The target is an alpha/beta fold hydrolase from Streptomyces.

Target sequence: MHATTGSLTAPDGIHLAYRDHAPGQESAARTLLLLHGLAGHLGEWDELLPPLLAQGHRVVTYDARGHGASTGRPADMSRAACVRDTVTVIRELGLDAHGQAPLTLVGQSLGGHTAFLAAAAHPELVHTLILIEAGPGVPA

Starting nanobody, numbered sequentially along the chain: QLQLVESGGGLVQAGGSLRLSCTASGSTRFAGWFRQGPGKEREFVAYIVVGSGTIYYADSVKGRFTISRDNAKNTLYLQMNSLKSEDTAVYYCAATTISITSQVVWGKGTRVTVSS

Co-folded model of the target and the binder:
């Protein structure tokens, strides 16, 4: 299906590069936000996208601060800053909107730390966690 | 179902110490402490990744608080030293199970009041 590629600006001025893969005409079965690990980038999820999209999910990926096409040398690399980035992506792309499918955060390695902290700090935004210690493609 | 039970909260004078405990009914993957002060949003305090032993602290408590875990008892601890009035909050234990698909499970919280 169609992917939207774009950039968001976090409250501290850094840019977050993202891709948003929405299902065509149907409401999403689930909304998934994928968080890569240290030294990763949003393209690491590419092999998982076709099966997730075939199941009718909306899938959003973004490059963490300091990674990929996002701002490469942010002044703040704290866990709190990474959590605020996740919240920025959720709110700016409407992943928490009423009538939307429940949001699942999928976190790999360091992305799993961000997913845990975001879900714990904002239980109203996040329904489910999927935490991956190995790279993408771990069987369900 | 994973259940978490906190204990150890109370009234303590500034500069004092307090130790919180959180006992889990089963194995956990991420486990940590969060707090919510009066009129404030819930914030993370410290967490541990059980398998690797990786530990992180919020900047506001680093050097004063220590998180630890007793694996045999499935119990998470938070040793709080050099307490300040701004540490006054309800402290919550939060954790995930070891399942691939999970949710954050919360305890009911334990109140810590730091008086001047």
């Amino acid at each position: 299906m169609h992917a939207t590629t774009g950039s968001l600006t976090a409250p501290d001025g850094i840019h977050l590069a993202y891709r948003d893969h929405a299902p065509g005409q149907e409401s999403a079965a689930r909304t998934l936000l994928l968080l890569h690990g240290l030294a990763g980038h949003l393209g690491e999820w590419d092999e998982l996208l076709p099966p997730l999209l075939a199941q009718g999910h909306r899938v959003v990926t973004y490059d963490a601060r300091g990674h990929g096409a996002s701002t490469g040398r942010p002044a703040d690399m704290s866990r709190a800053a990474c959590v605020r980035d996740t919240v920025t992506v959720i709110r700016e792309l409407g992943l928490d909107a009423h009538g939307q499918a429940p949001l699942t955060l999928v976190g790999q390695s360091l992305g799993g730390h961000t997913a845990f902290l975001a879900a714990a700090a904002h239980p109203e935004l996040v329904h489910t966690l999927i935490l991956i210690e190995a790279g993408p493609g771990v069987p369900a | 179902q994973l259940q978490l039970v906190e204990s150890g909260g109370g009234l303590v004078q500034a500069g004092g110490s307090l130790r919180l405990s959180c006992t889990a009914s089963g194995s956990t993957r991420f486990a940590g402490w969060f707090r919510q002060g009066p009129g404030k949003e819930r914030e993370f305090v410290a967490y541990i990744v059980v398998g690797s032993g990786t530990i992180y602290y919020a900047d506001s408590v680093k050097g004063r608080f220590t998180i630890s875990r007793d694996n045999a008892k499935n119990t998470l601890y938070l040793q709080m030293n050099s307490l300040k009035s701004e540490d006054t909050a309800v402290y919550y234990c939060a954790a995930t199970t070891i399942s691939i698909t999970s949710q954050v499970v919360w305890g009911k919280g334990t109140r810590v009041t730091v008086s001047s």

All structures and outcomes here are computed predictions, untested by experiment.

## Design 1

Would ordering Y47Q+T96F+V104G give me a better binder than I have now?

Prediction: No, a far worse binder. In the starting nanobody, Tyr47 hydrogen-bonds to target Arg79 and His113, while Tyr47, Thr96 and Val104 all rest against target Phe116. The variant cannot be placed reliably on the target, and no single change can be blamed.

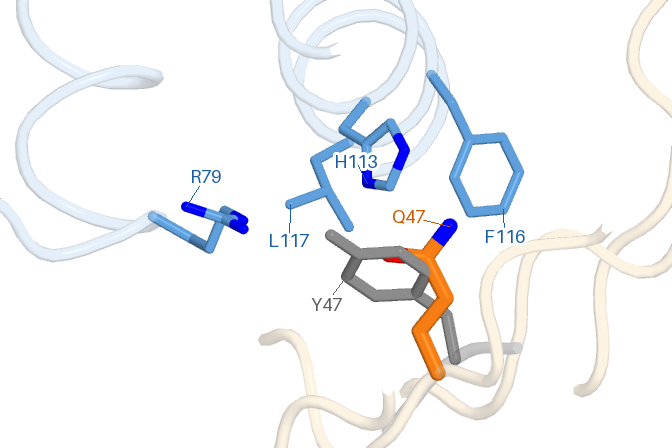
Y47Q laid onto the starting pose, with the old side chain gray, the new one orange, and target Arg79, His113, Phe116 and Leu117 blue. Here and below, any dashes link polar atoms that lie close in one sampled model; the text follows the consensus of the predictions, so the two can differ.

## Design 2

Up, down, or flat: binding after Y47V?

Prediction: Down. Valine still meets target Phe116 and Leu117 but loses tyrosine's hydrogen bonds to Arg79 and His113. Binder Val49 picks up contact with that histidine, apparently too little to replace a long, hydroxyl-tipped aromatic side chain.

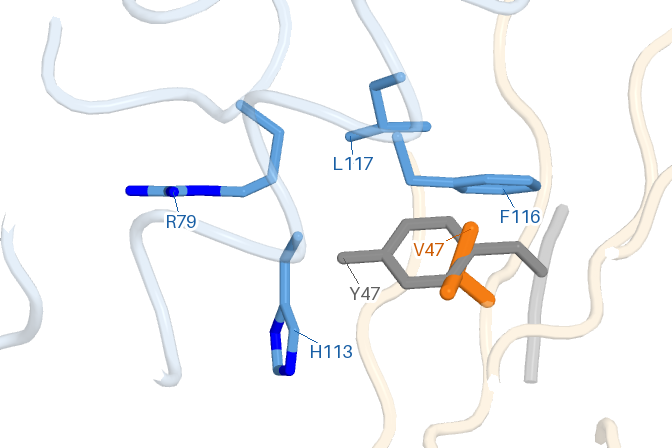
Y47V with target Arg79, His113, Phe116 and Leu117.

## Design 3

If the working design acquired T54G, which way would binding move?

Prediction: Upward, most likely. Binder Thr54 only grazes target His113, and glycine makes no lasting contact. Elsewhere, binder Phe44 gains contact with target Arg79 and Ala80, so a more flexible loop may let the nanobody settle closer. T54G is carried forward.

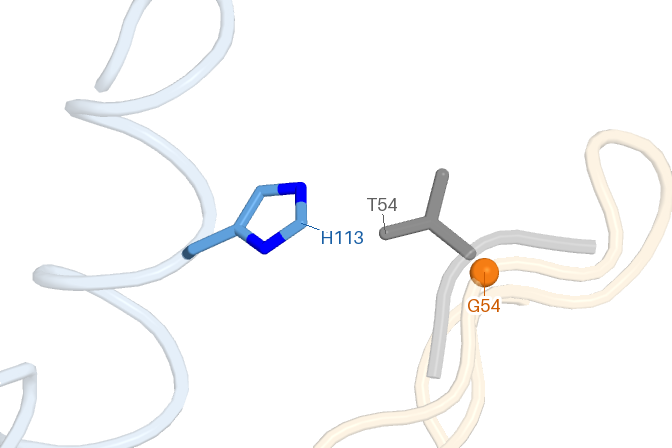
T54G near target His113.

## Design 4

Is the effect of Y47W on affinity enhancing, neutral, or detrimental?

Prediction: Detrimental. Tryptophan keeps the hydrogen bond to target His113 but merely leans on Arg79, and binder Tyr56 loses contact with that arginine. Like valine, it gives up the Arg79 hydrogen bond, which suggests that tyrosine's hydroxyl matters.

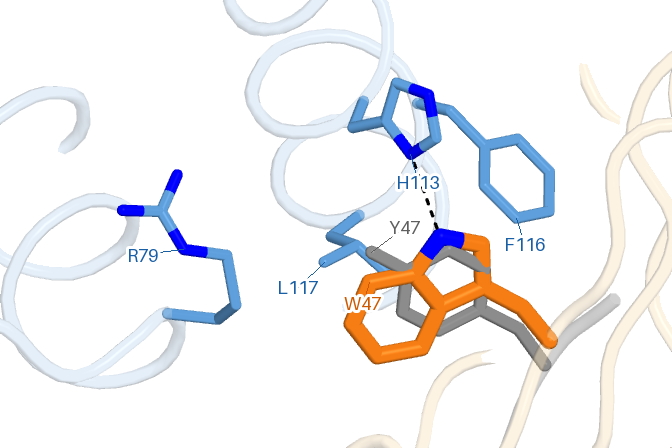
Y47W with target Arg79, His113, Phe116 and Leu117.

## Design 5

Would ordering I55M give me a better binder?

Prediction: No, an equivalent one. Neither side chain holds a contact with the target, so this hydrophobic swap probably has little to act on. Ile55 stays in the working design.

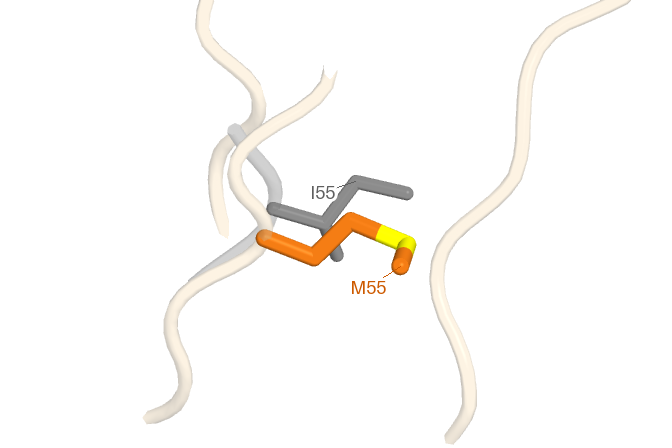
I55M, with no target residue close enough to draw.

## Design 6

Does binding go up, go down, or stay flat after A94V?

Prediction: Flat. Valine presses on target Phe116, which alanine only brushes, and binder Thr96 and Ser102 gain packing. However, the binder loses contacts from Phe34 and Phe44, along with Ile100's backbone hydrogen bond to target Leu131. Gains and losses may cancel, and the change is dropped.

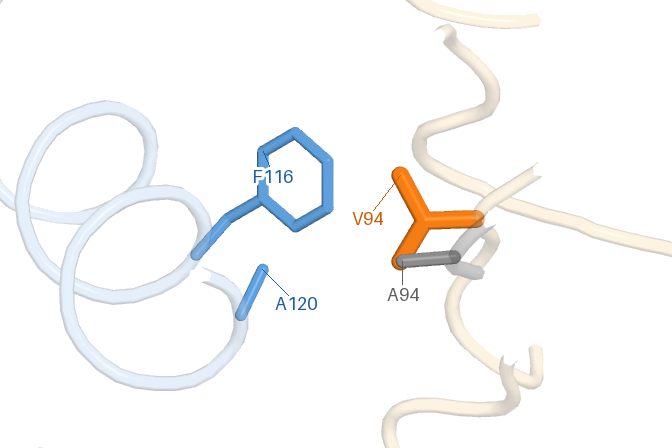
A94V beside target Phe116 and Ala120.

## Design 7

Suppose the working design takes on S102T: where would binding move?

Prediction: Upward, most likely. Threonine keeps serine's backbone hydrogen bond to target Leu129 and adds packing against Leu129 and Leu131, while binder Thr101 reaches target Ile130. Threonine's extra methyl group and preference for extended backbones plausibly suit pairing with this hydrophobic strand. S102T joins T54G.

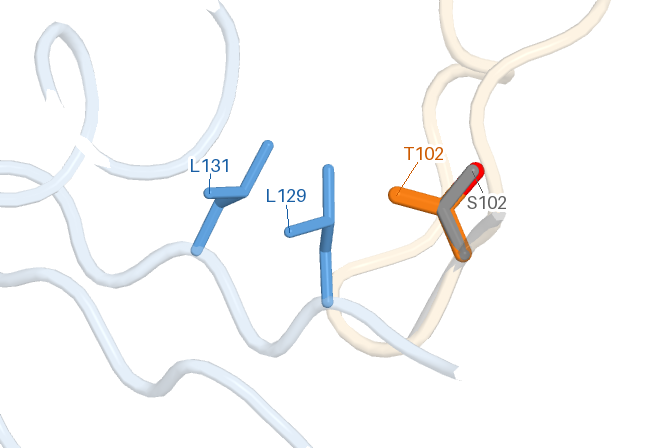
S102T against target Leu129 and Leu131.

## Design 8

How would you classify F30W: enhancing, neutral, or detrimental to affinity?

Prediction: Detrimental. Binder Phe30 sits among target His113, Phe116 and Leu131, and tryptophan also reaches Gly112 and Ala134. Yet binder Phe44, Tyr47 and Thr102 lose packing against target Ala80, His113 and Leu129, respectively, although Tyr47 gains some against Arg79. The larger ring may unsettle its neighbours.

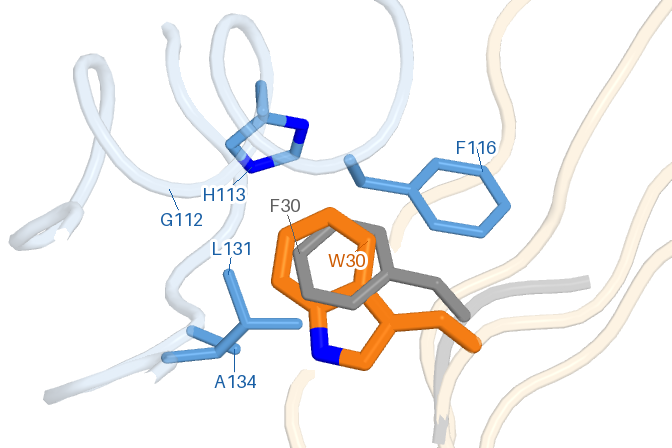
F30W among target Gly112, His113, Phe116, Leu131 and Ala134.

## Design 9

Would I get a better binder by ordering Y56H+I100M+T102M?

Prediction: No, a worse one. Binder His56 keeps tyrosine's contact with target His113 but loses Arg79. Both methionines preserve the backbone pairing, though position 100 loses target Ala140. Lost packing or methionine's weaker strand preference could contribute, but the changes cannot be separated.

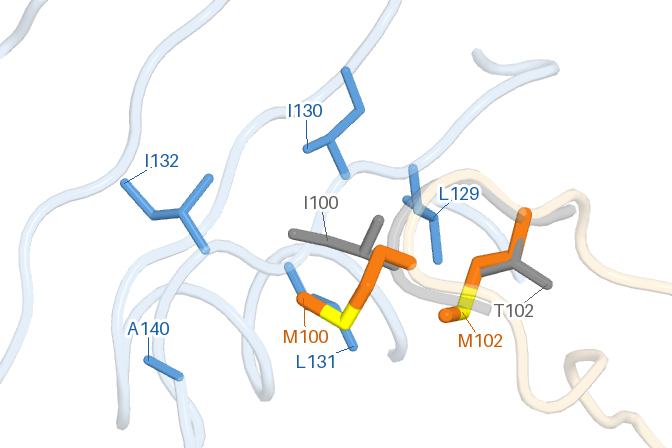
T102M and I100M with target Leu129, Ile130, Leu131, Ile132 and Ala140.

## Design 10

After V49L, is binding up, down, or flat?

Prediction: Flat. Binder Val49 skims target His113, whereas leucine lies against Glu133. A hydrocarbon probably gains little beside a charged residue, and the working design keeps valine.

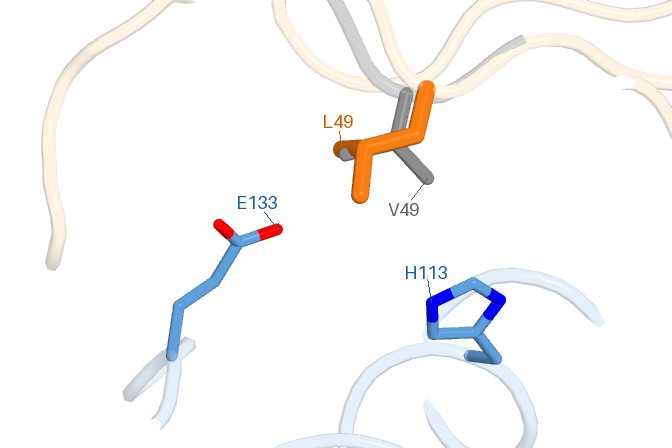
V49L near target His113 and Glu133.

## Design 11

Which direction would binding take if the working design acquired F30M+Y47P+V104K?

Prediction: Steeply downward, most likely. All three original residues surround target Phe116, and the variant has no dependable pose. Removing aromatic rings, putting proline in a framework strand and bringing charge to a hydrophobic patch are all plausible causes.

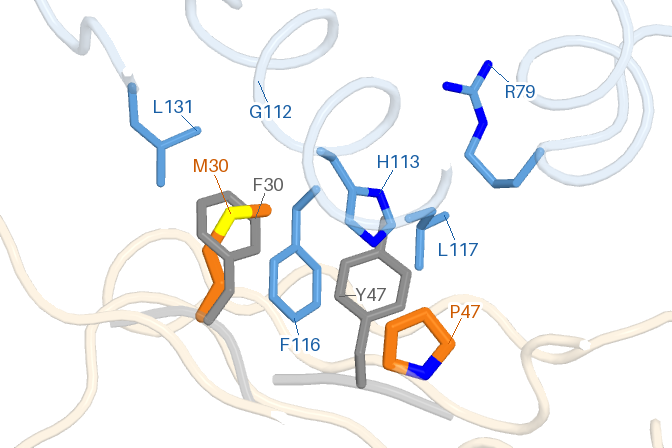
F30M and Y47P with target Arg79, His113, Phe116, Leu117 and Leu131.

## Design 12

Enhancing, neutral, or detrimental: what does Y56A+T102A+V104Q do to affinity?

Prediction: Strongly detrimental. Binder Ala56 scarcely reaches target Arg79 and loses His113, while Ala102 retains threonine's strand contacts. Gln104 adds hydrogen bonds to the backbone of target Phe116 and Ala120, but binder Gln103 loses its bond to target His127. Burying a polar amide may cost more than it returns, though the lost tyrosine ring could matter as much.

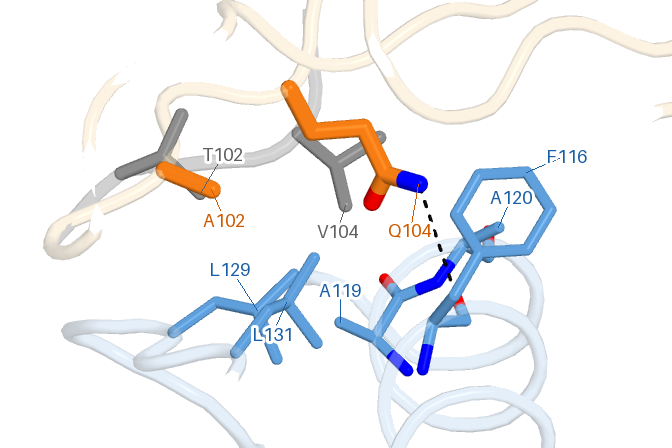
V104Q and T102A with target Phe116, Ala119, Ala120, Leu129 and Leu131.

## Design 13

Would ordering T96L improve on the binder I have?

Prediction: No, it gives a worse binder. Binder Thr96 touches target Phe116, and leucine extends to Leu129 and Leu131 as well. Binder Thr102 then loses its packing against both, and Val104 loses target Phe116. The bigger side chain seems to take space its neighbours were using.

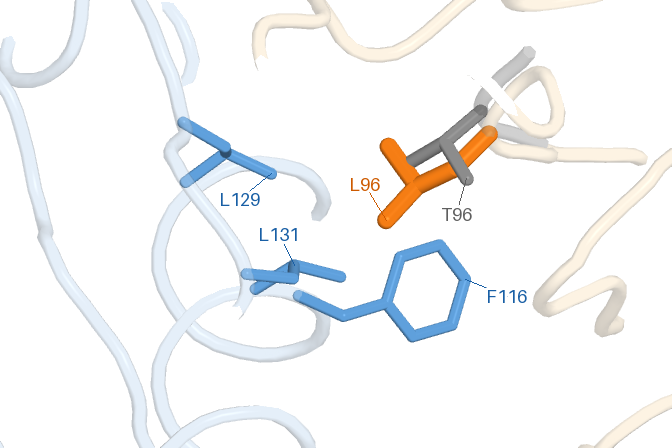
T96L among target Phe116, Leu129 and Leu131.

## Design 14

Up, down, or flat: binding with A31M+I55P+I98P?

Prediction: Up. Binder position 31 only brushes target Phe116 before and after, and positions 55 and 98 still make no stable contact. Binder Tyr47 gains packing against target Arg79, while Thr101 and Thr102 lose some along the target strand. These contacts do not clearly explain the gain. Prolines might stiffen the binder, or methionine might fill space within it, but no change can be credited alone. All three are carried forward.

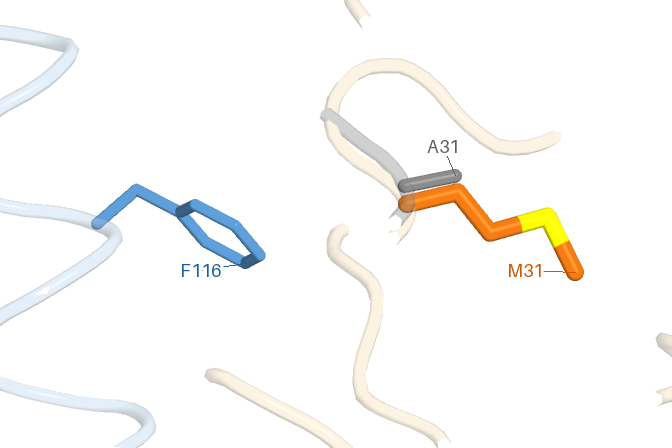
A31M near target Phe116.

## Design 15

If F30N+A94I+I100F entered the working design, where would binding go?

Prediction: Sharply downward, most likely. Binder Asn30 keeps only target Phe116, giving up phenylalanine's contacts with His113, Leu131 and Ala134. Ile94 now presses on target Phe116, which binder Phe34 loses. Phe100 touches target Ile130 but lacks the backbone hydrogen bond to Leu131. Both hydrophobic packing and strand pairing appear to suffer, with each change's share unknown.

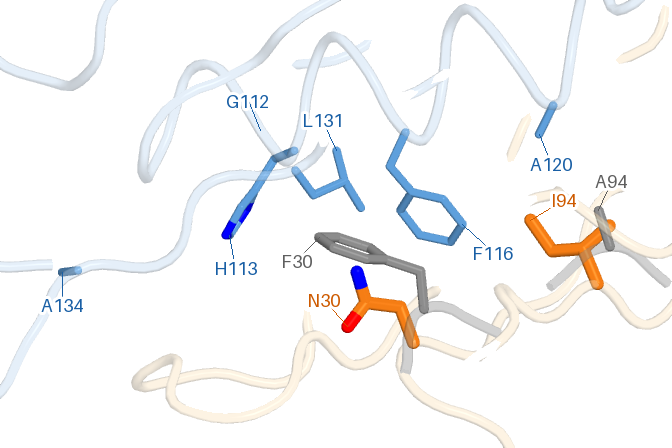
F30N and A94I with target His113, Phe116, Ala120, Leu131 and Ala134.

## Design 16

Should S52I be classed as enhancing, neutral, or detrimental for affinity?

Prediction: Neutral. Binder Ser52 rests against target Pro136, while isoleucine only grazes Glu133. This peripheral contact seems to matter little, and serine stays.

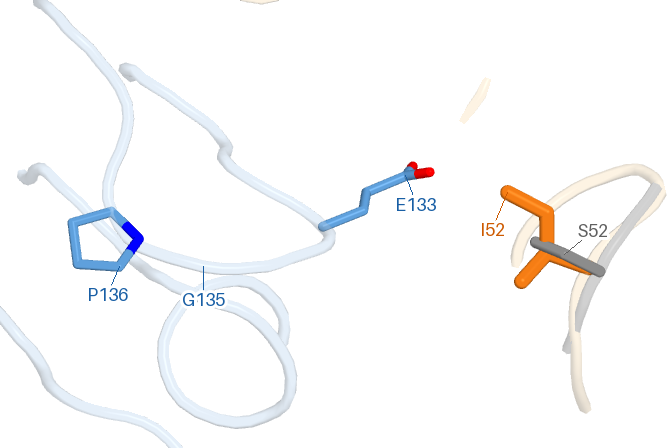
S52I near target Glu133, Gly135 and Pro136.

## What the target wants

The best design overall is Design 14, which carries A31M+T54G+I55P+I98P+S102T and is predicted to bind far better than the start.

Its sequence: QLQLVESGGGLVQAGGSLRLSCTASGSTRFMGWFRQGPGKEREFVAYIVVGSGGPYYADSVKGRFTISRDNAKNTLYLQMNSLKSEDTAVYYCAATTPSITTQVVWGKGTRVTVSS

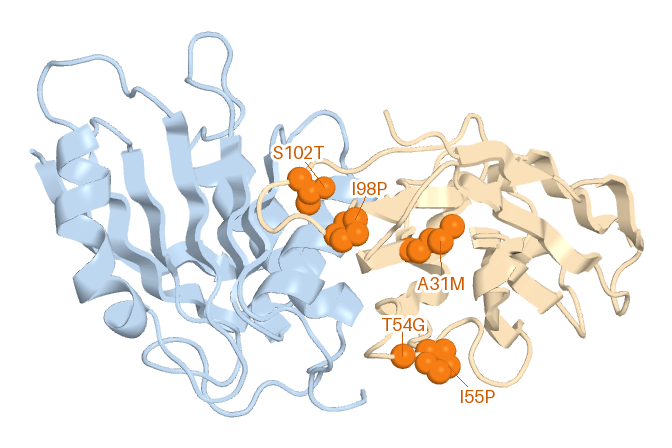
The final complex, with the target pale blue, the binder pale orange, and side chains that differ from the start as orange spheres.

The predictions favor a close-fitting hydrophobic cover for the target helix bearing His113, Phe116, Leu117 and Ala120. The binder supplies it through aromatic Phe30, Phe34, Phe44 and Trp106, with compact Thr96 and Val104. Tyrosine is preferred at binder position 47, where it both packs and hydrogen-bonds to target Arg79 and His113, with binder Tyr56 alongside.

They also favor backbone pairing from binder positions 100 and 102 to target Leu131 and Leu129, with threonine preferred over serine at 102. Away from direct contact, binder Gly54 helps, as do Met31, Pro55 and Pro98 taken as a set.

The models argue against extra bulk at binder positions 30 and 96, even when it adds contacts, and against replacing Tyr47. Polar or charged residues at 30 and 104 also look unfavorable, although that evidence comes only from combined changes.